The target is a bacterial DUF2442 domain-containing protein: MSSSKNGTPTSTDTKVIRVKAVAVTASRLKVDFDDGRRHLLPLSWYPRLAHGTVKERNTWQLIAKGYGVHWPLLDEDLSAEGLLAGAPSGESTSSFENWLSSRPKAGKVN

The starting binder is a nanobody, numbered sequentially along its chain: QVQLVESGGGLVQPGGSLRLSCAASGFTFSDYHMTWVRQAPGKGPEWIATIKDNGETLYADSTKGRFTISRDNAKNTLYLQMTSLKPEDTALYYCARYGGYGSGFYFFAYRGPGTQVTVSS

Structure prediction before any mutation:
Amino acid sequence: MSSSKNGTPTSTDTKVIRVKAVAVTASRLKVDFDDGRRHLLPLSWYPRLAHGTVKERNTWQLIAKGYGVHWPLLDEDLSAEGLLAGAPSGESTSSFENWLSSRPKAGKVN
Amino acid sequence: QVQLVESGGGLVQPGGSLRLSCAASGFTFSDYHMTWVRQAPGKGPEWIATIKDNGETLYADSTKGRFTISRDNAKNTLYLQMTSLKPEDTALYYCARYGGYGSGFYFFAYRGPGTQVTVSS
């Protein structure tokens, strides 16, 4: 079976890699890395970003010299290592529910 | 404090199956998403699957349909059932607990030493 060359396997052998920039769309989190790689990840994998307003999603800053990304209006942090691996958010359900309850419209707390 | 210890790796023929286990201690296991990550020599880490604290599962496209993540909260154990294994699945497999506080900030800070899976054609 011939394998398609679309999405040719890329080397991720850079030991320490940093985020250069992110962008949040209606459905995706785009991550640009300092070596030119780009990941497009489903936004639903990052619940705080998915629940955020456009302004909140667009307000971000690099932290730890690009080893992490912080969204101050959502109090969300994602690591470059996790994003490079393509990993979804690791936030526990209880942590997310507590955060959601603390926003202007209180959510249900179980 | 937090300890994660993987087991169940080994040498397997293409098309074969393995079940990996990850024994967890030092934290309330049921409160956290748990994840499998693999790393082949000379490559960066590759996320494989996550099982959320509520039981919902997410899979990377590369392993979707072939791998099944599960957990037994009573035994503080995470599992990865792998089937239809291919040579490109050869890697060090490790489990990880996300950072837990508000985000996945230190994704790899809570991980085990890994278990080697080698798929030999």

Every structure and binding effect here comes from computation, not from measurement.

Binder residue F108, in CDR3, rests against the target's E81 and A85. Would the nanobody be expected to bind better or worse after F to R at position 108?

Prediction: Worse, apparently. The mutant has no reliable pose, so its contacts are unknown. A flexible, charged arginine is probably a poor substitute for a ring lying on alanine, even with a glutamate nearby. The starting design remains the current lead.

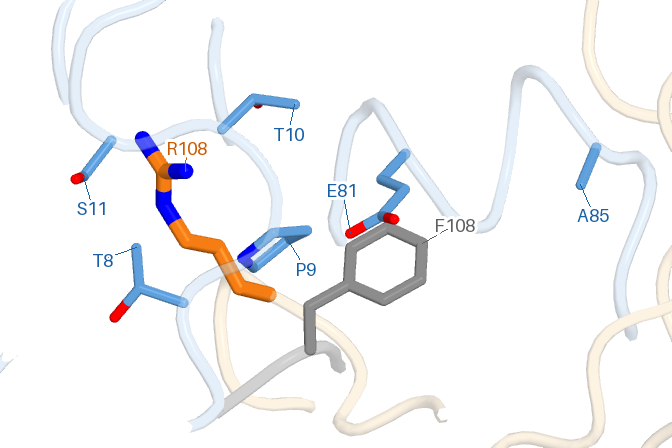
F to R at position 108 near target E81 and A85, with the old side chain gray, the new one orange and target residues blue. These views use one predicted model apiece and draw its polar contacts as dashes; the discussion ignores those that don't recur across predictions.

Also in CDR3, Y98 hydrogen bonds to the backbone of target P88 and lies against S89 and G90. True or false: Y to H at position 98 strengthens predicted binding?

Prediction: False; binding gets weaker. The mutant cannot be placed on the target with confidence. Histidine can form hydrogen bonds too, but it may be too short to reach the backbone that tyrosine holds.

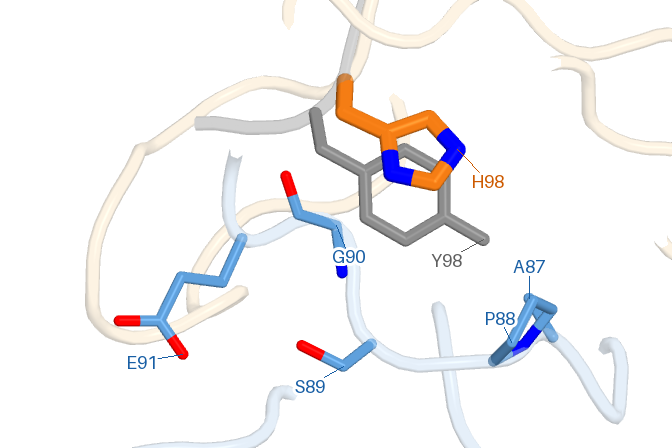
Y to H at position 98, beside target P88, S89 and G90.

In the binder's CDR2, D53 hydrogen bonds to both the backbone and the side chain of target T93. True or false: D to N at position 53 changes predicted binding very little?

Prediction: False; binding deteriorates sharply. No trustworthy pose emerges to show why. Asparagine keeps the shape of aspartate but removes the charge and turns an acceptor oxygen into a donor group, which may spoil those bonds.

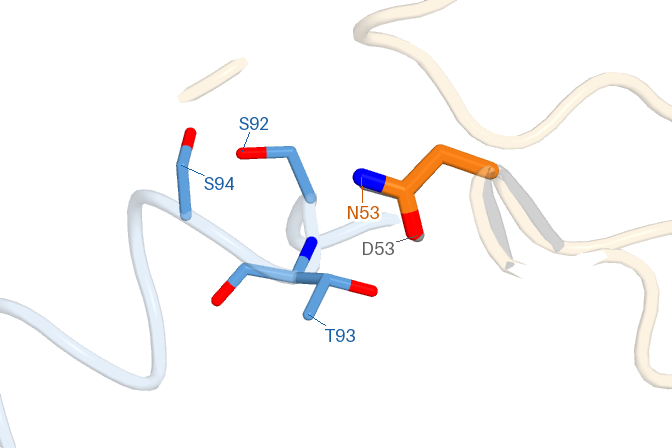
D to N at position 53, with the mutant laid onto the earlier design's pose near target S92, T93 and S94.

H33, in the binder's CDR1, touches target G90 and S92 and hydrogen bonds to the backbone of E91. What do you predict H to S at position 33 does to target engagement?

Prediction: Probably much stronger engagement. The binder settles into a shifted pose, where S33 sits against target G90 and hydrogen bonds to its backbone. A smaller side chain plausibly lets this target loop come closer while still offering it a polar partner. This mutant becomes the current lead.

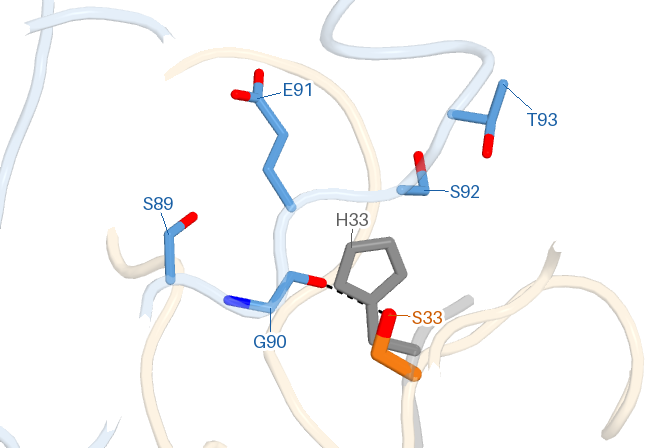
H to S at position 33, alongside target G90, E91 and S92.

Y106, in CDR3 of the current lead, makes no consistent contact with the target. Should we expect better or worse binding after Y to F at position 106?

Prediction: Neither, it should be similar. The pose moves, F106 grazes target S79, and binder F107 loses touch with target G82 and A87. The tyrosine hydroxyl seems to contribute little, and the substitution is not kept.

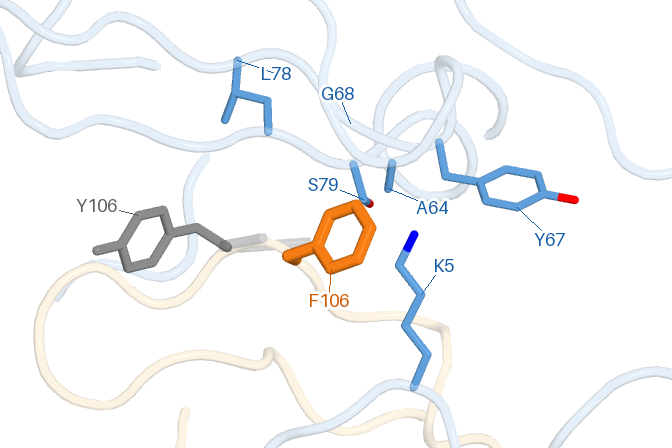
Y to F at position 106, with the old binder laid onto the new pose near target L78 and S79.

Back in CDR2, binder K52 only brushes target S89. True or false: K to Y at position 52 strengthens predicted binding?

Prediction: True, binding improves. Y52 hydrogen bonds to the backbone of target S89 and lies along G90, E91 and S92. As the pose adjusts, binder D53 goes from touching target S92 to hydrogen bonding with it, binder E56 bonds to target T93, and binder L58 meets target W45. Binder F107 leaves target G82 and A87. The likely gain is a flat ring that covers the loop and carries a hydroxyl to its backbone. The current lead now has both S33 and Y52.

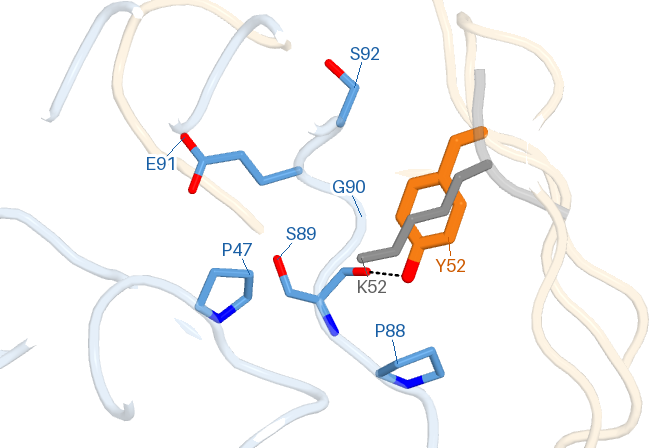
K to Y at position 52, with target S89, G90, E91 and S92.

E56, in the binder's CDR2, now hydrogen bonds to target T93. True or false: compared with the current lead, E to D at position 56 changes predicted binding very little?

Prediction: True. The pose shifts, and the shorter aspartate makes only glancing contact with target T93. That suggests the hydrogen bond is worth little, at least while the negative charge remains. The lead keeps E56.

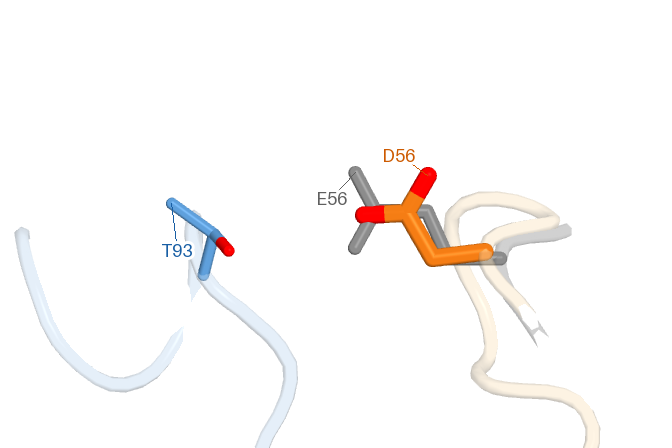
E to D at position 56, next to target T93.

Binder L58, also in CDR2, nestles against target W45 and P88. What consequence would you predict for target engagement from L to W at position 58?

Prediction: Probably weaker engagement. W58 still touches the same target residues, but the binder changes position. The contacts alone do not explain the loss, though the bulky indole may be hard to fit without disturbing the rest of the interface.

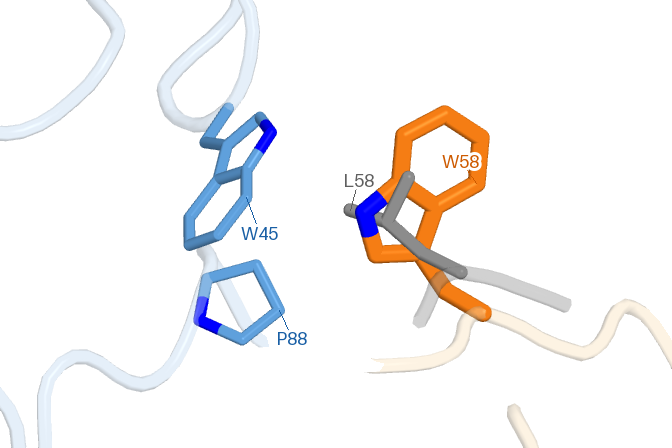
L to W at position 58, beside target W45 and P88.

In the current lead's pose, binder Y106 leans on target G82. Would the modelled binder bind better or worse after Y to H at position 106?

Prediction: Neither, binding should be about the same. H106 makes a faint contact with target S79, as phenylalanine does in the earlier mutant. This position appears to accept rings of quite different polarity. Y106 stays.

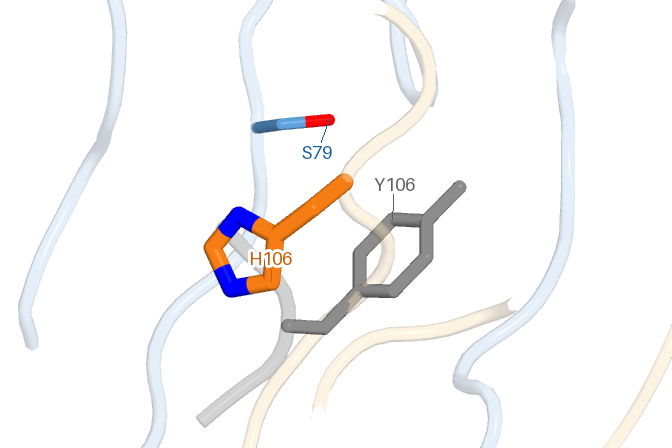
Y to H at position 106 near target S79, with the old binder laid onto the new pose.

S103, in CDR3, bonds to the backbone of target D77 in the starting design but has no stable partner in the current lead. True or false: S to A at position 103 strengthens predicted binding?

Prediction: False; binding is essentially unchanged. A103 just skims target D77, and binder F108 picks up a contact with target G82. An unengaged hydroxyl is presumably cheap to remove. The substitution is not carried forward.

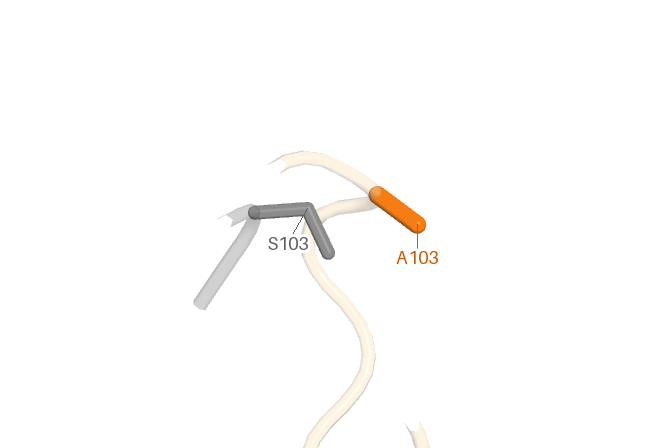
S to A at position 103, with no target residue close enough to be drawn.

Binder S33 sits against target G90 and hydrogen bonds to its backbone. True or false: S to F at position 33 makes little difference to predicted binding?

Prediction: False; binding deteriorates badly. The mutant finds no dependable pose. Phenylalanine cannot make serine's side-chain hydrogen bond and probably crowds the target loop. Histidine also fares far worse than serine here, which points to a space too tight for a ring.

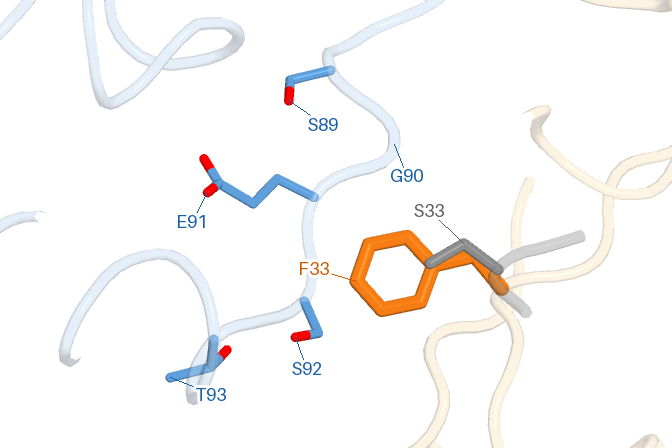
S to F at position 33, alongside target S89 through T93.

Binder Y52 bonds to the backbone of target S89 and covers G90, E91 and S92. Can you predict the consequence of Y to N at position 52 for target engagement?

Prediction: Probably far weaker engagement. In a shifted pose, N52 manages only a light touch on target T93. Binder D53 still contacts target S92 but no longer hydrogen bonds to it, and binder E56 loses its bond to target T93. Polarity without the ring's reach and surface does not seem to be enough.

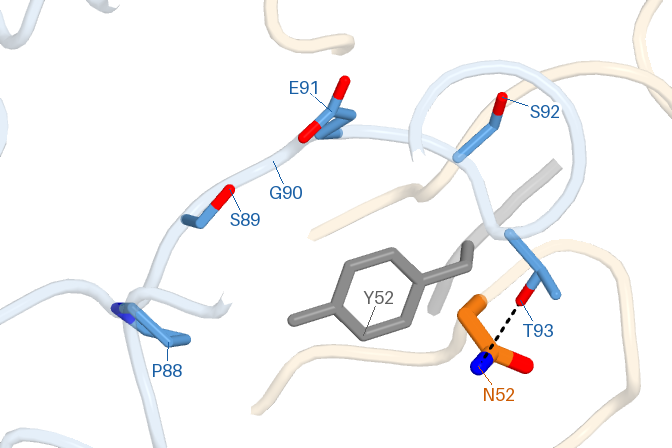
Y to N at position 52, with target P88 through T93.

Serine, like tyrosine, carries a hydroxyl. With binder Y52 lying along target S89 to S92, would you expect better or worse binding after Y to S at position 52?

Prediction: Much worse, apparently. S52 touches target S92 but makes no bond to S89. The pose moves, binder D53 loses its hydrogen bond to target S92, and regained contacts from binder F105 and F107 to target I63, G82 and A87 do not compensate. A hydroxyl on so short a side chain probably cannot span the gap.

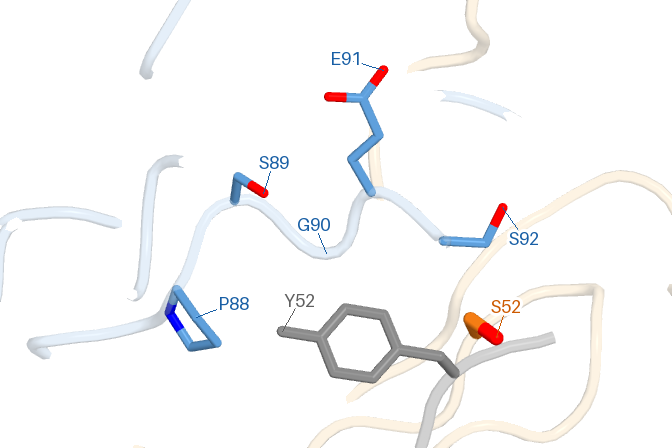
Y to S at position 52, with target P88 through S92.

In the current lead, Y98 still bonds to the backbone of target P88 and rests on S89 and G90. True or false: Y to F at position 98 strengthens predicted binding?

Prediction: False; binding gets weaker. F98 keeps only the contact with target G90, although the altered pose returns binder F107 to target G82 and A87. Since the substitution removes just the hydroxyl, the lost backbone hydrogen bond is the likeliest cause.

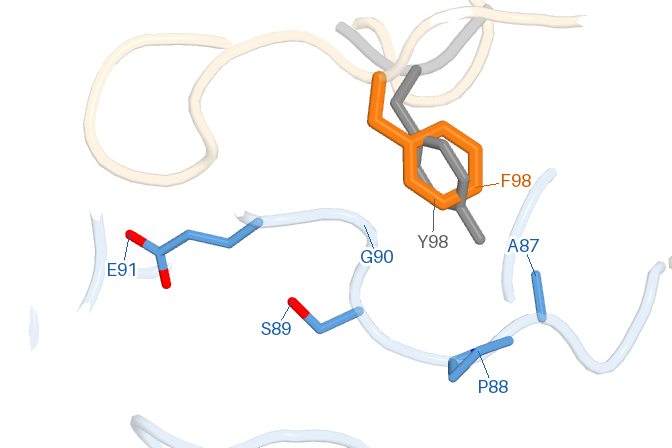
Y to F at position 98, beside target P88, S89 and G90.

Binder L58 meets the nonpolar rings of target W45 and P88. True or false: compared with the current lead, L to I at position 58 changes predicted binding very little?

Prediction: True. I58 keeps the same partners. Taken with the tryptophan mutant, this suggests that the patch suits a medium-sized hydrophobic side chain and cares little where it branches. The lead retains L58.

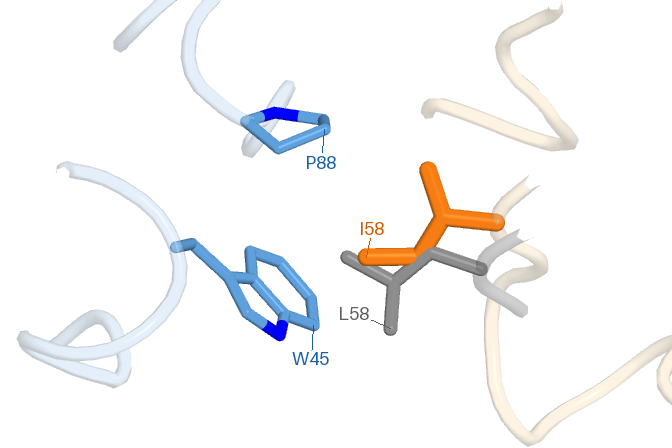
L to I at position 58, beside target W45 and P88.

The side chain of binder Y52 spreads over target G90, E91 and S92 and bonds to the S89 backbone. What do you predict Y to L at position 52 does to engagement?

Prediction: Probably much weaker engagement. L52 reaches only target G90, and binder L58 parts from target W45. Hydrophobic bulk alone seems insufficient. Lysine, asparagine, serine and leucine all trail tyrosine, plausibly because none combines a broad ring with a hydrogen-bonding tip.

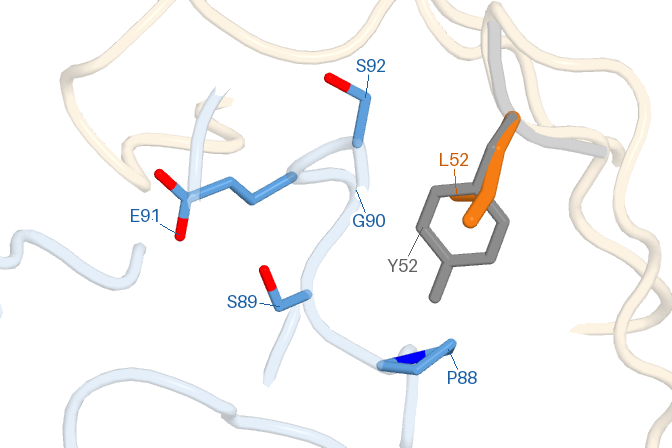
Y to L at position 52, near target S89, G90, E91 and S92.

Returning to CDR3, binder Y106 lies against target G82. Is binding expected to be better or worse after Y to R at position 106?

Prediction: Worse, it seems. R106 finds no lasting partner, and the pose shifts. Binder P45 loses target L84, binder Y52 loses target E91, and binder D53 moves its hydrogen bonding from target S92 to T93. Phenylalanine and histidine are tolerated with hardly any target contact, so the ring may matter mainly for supporting the shape of CDR3.

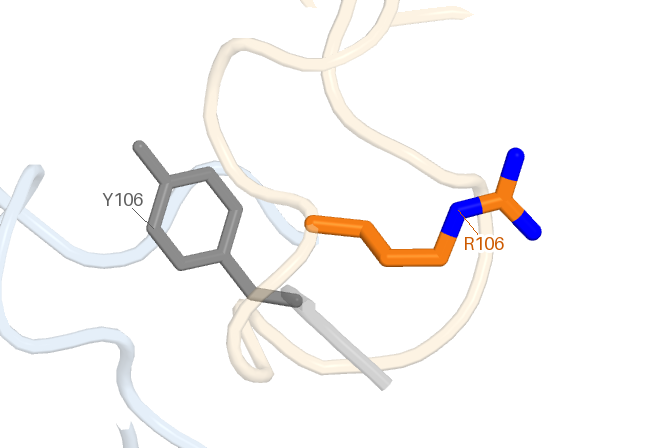
Y to R at position 106, with the old binder laid onto the new pose and no target residue close enough to be drawn.

N54, in the binder's CDR2, touches target S92. True or false: N to T at position 54 strengthens predicted binding?

Prediction: False; binding is essentially unchanged. T54 also rests on target S92, so either small polar side chain appears able to supply this contact. The lead keeps N54.

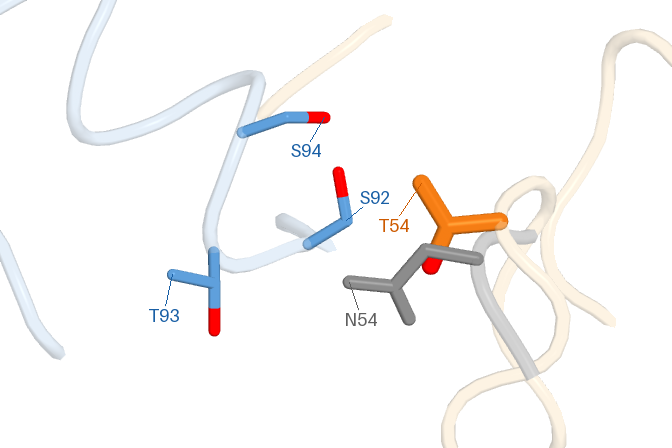
N to T at position 54, near target S92, T93 and S94.

Binder Y98 reaches across target S89 and G90 to bond with the P88 backbone. True or false: Y to T at position 98 leaves predicted binding much as it is?

Prediction: False; binding deteriorates. T98 scarcely reaches target G90. In the shifted pose, binder Y52 loses target E91, binder E56 loses its bond to target T93, and binder D53 bonds to T93 in place of S92. Threonine's hydroxyl probably sits too close to its own backbone to do tyrosine's job.

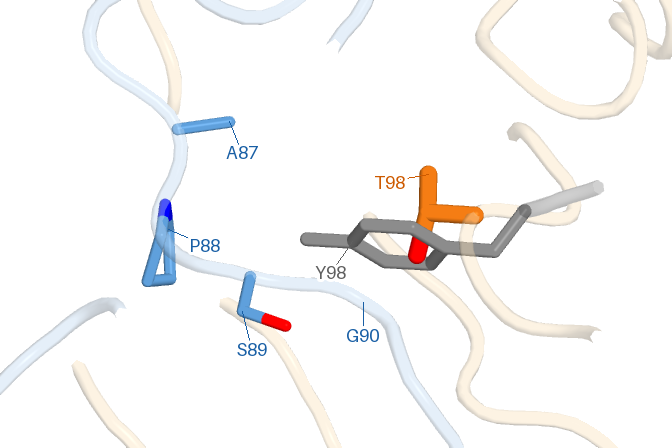
Y to T at position 98, beside target A87 through G90.

The best design overall carries H to S at position 33 and K to Y at position 52. It has a confidently modelled interface and is predicted to bind far better than the starting nanobody.

Its sequence is: QVQLVESGGGLVQPGGSLRLSCAASGFTFSDYSMTWVRQAPGKGPEWIATIYDNGETLYADSTKGRFTISRDNAKNTLYLQMTSLKPEDTALYYCARYGGYGSGFYFFAYRGPGTQVTVSS

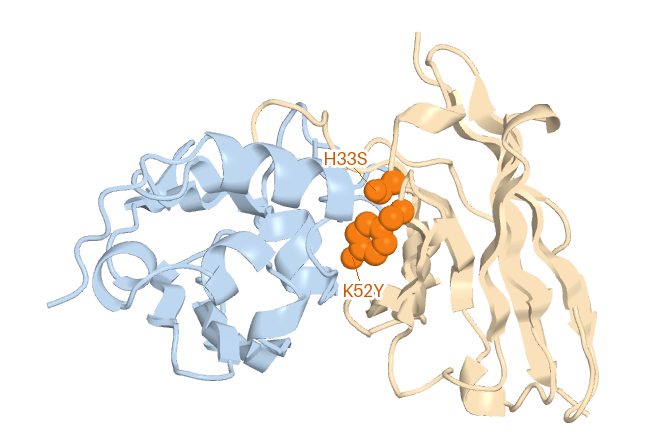
The whole final complex, with the target pale blue, the binder pale orange and the side chains that differ from the start shown as orange spheres.

The predictions favor a binder that fits closely around the target's loop from P88 to S92 and hydrogen bonds to its backbone. On the binder, that means a small serine at 33 for target G90, a tyrosine at 52 for target S89 through S92, and a tyrosine at 98 for target P88 through G90. Aspartate is strongly preferred to asparagine at binder position 53, near target S92 and T93, though that comparison comes only from the starting design.

Around this core, the predictions favor leucine or isoleucine at binder position 58 and an aromatic ring at 106. Phenylalanine does better than arginine at 108 in the starting design. The binder's framework residues P45 and W47 together cover target W45 and L84 through P88, and binder F105 touches target D77, but no mutant tests their importance. Binder positions 54, 56 and 103 accept the conservative substitutions tried, with no predicted gain.

The changes to avoid, on these predictions, are a ring at binder position 33, tryptophan at 58, arginine at 106 or 108, and asparagine at 53. The same goes for replacements at 52 or 98 that keep only part of what tyrosine offers, since this target loop appears to reward reach, a flat surface and a hydrogen bond together.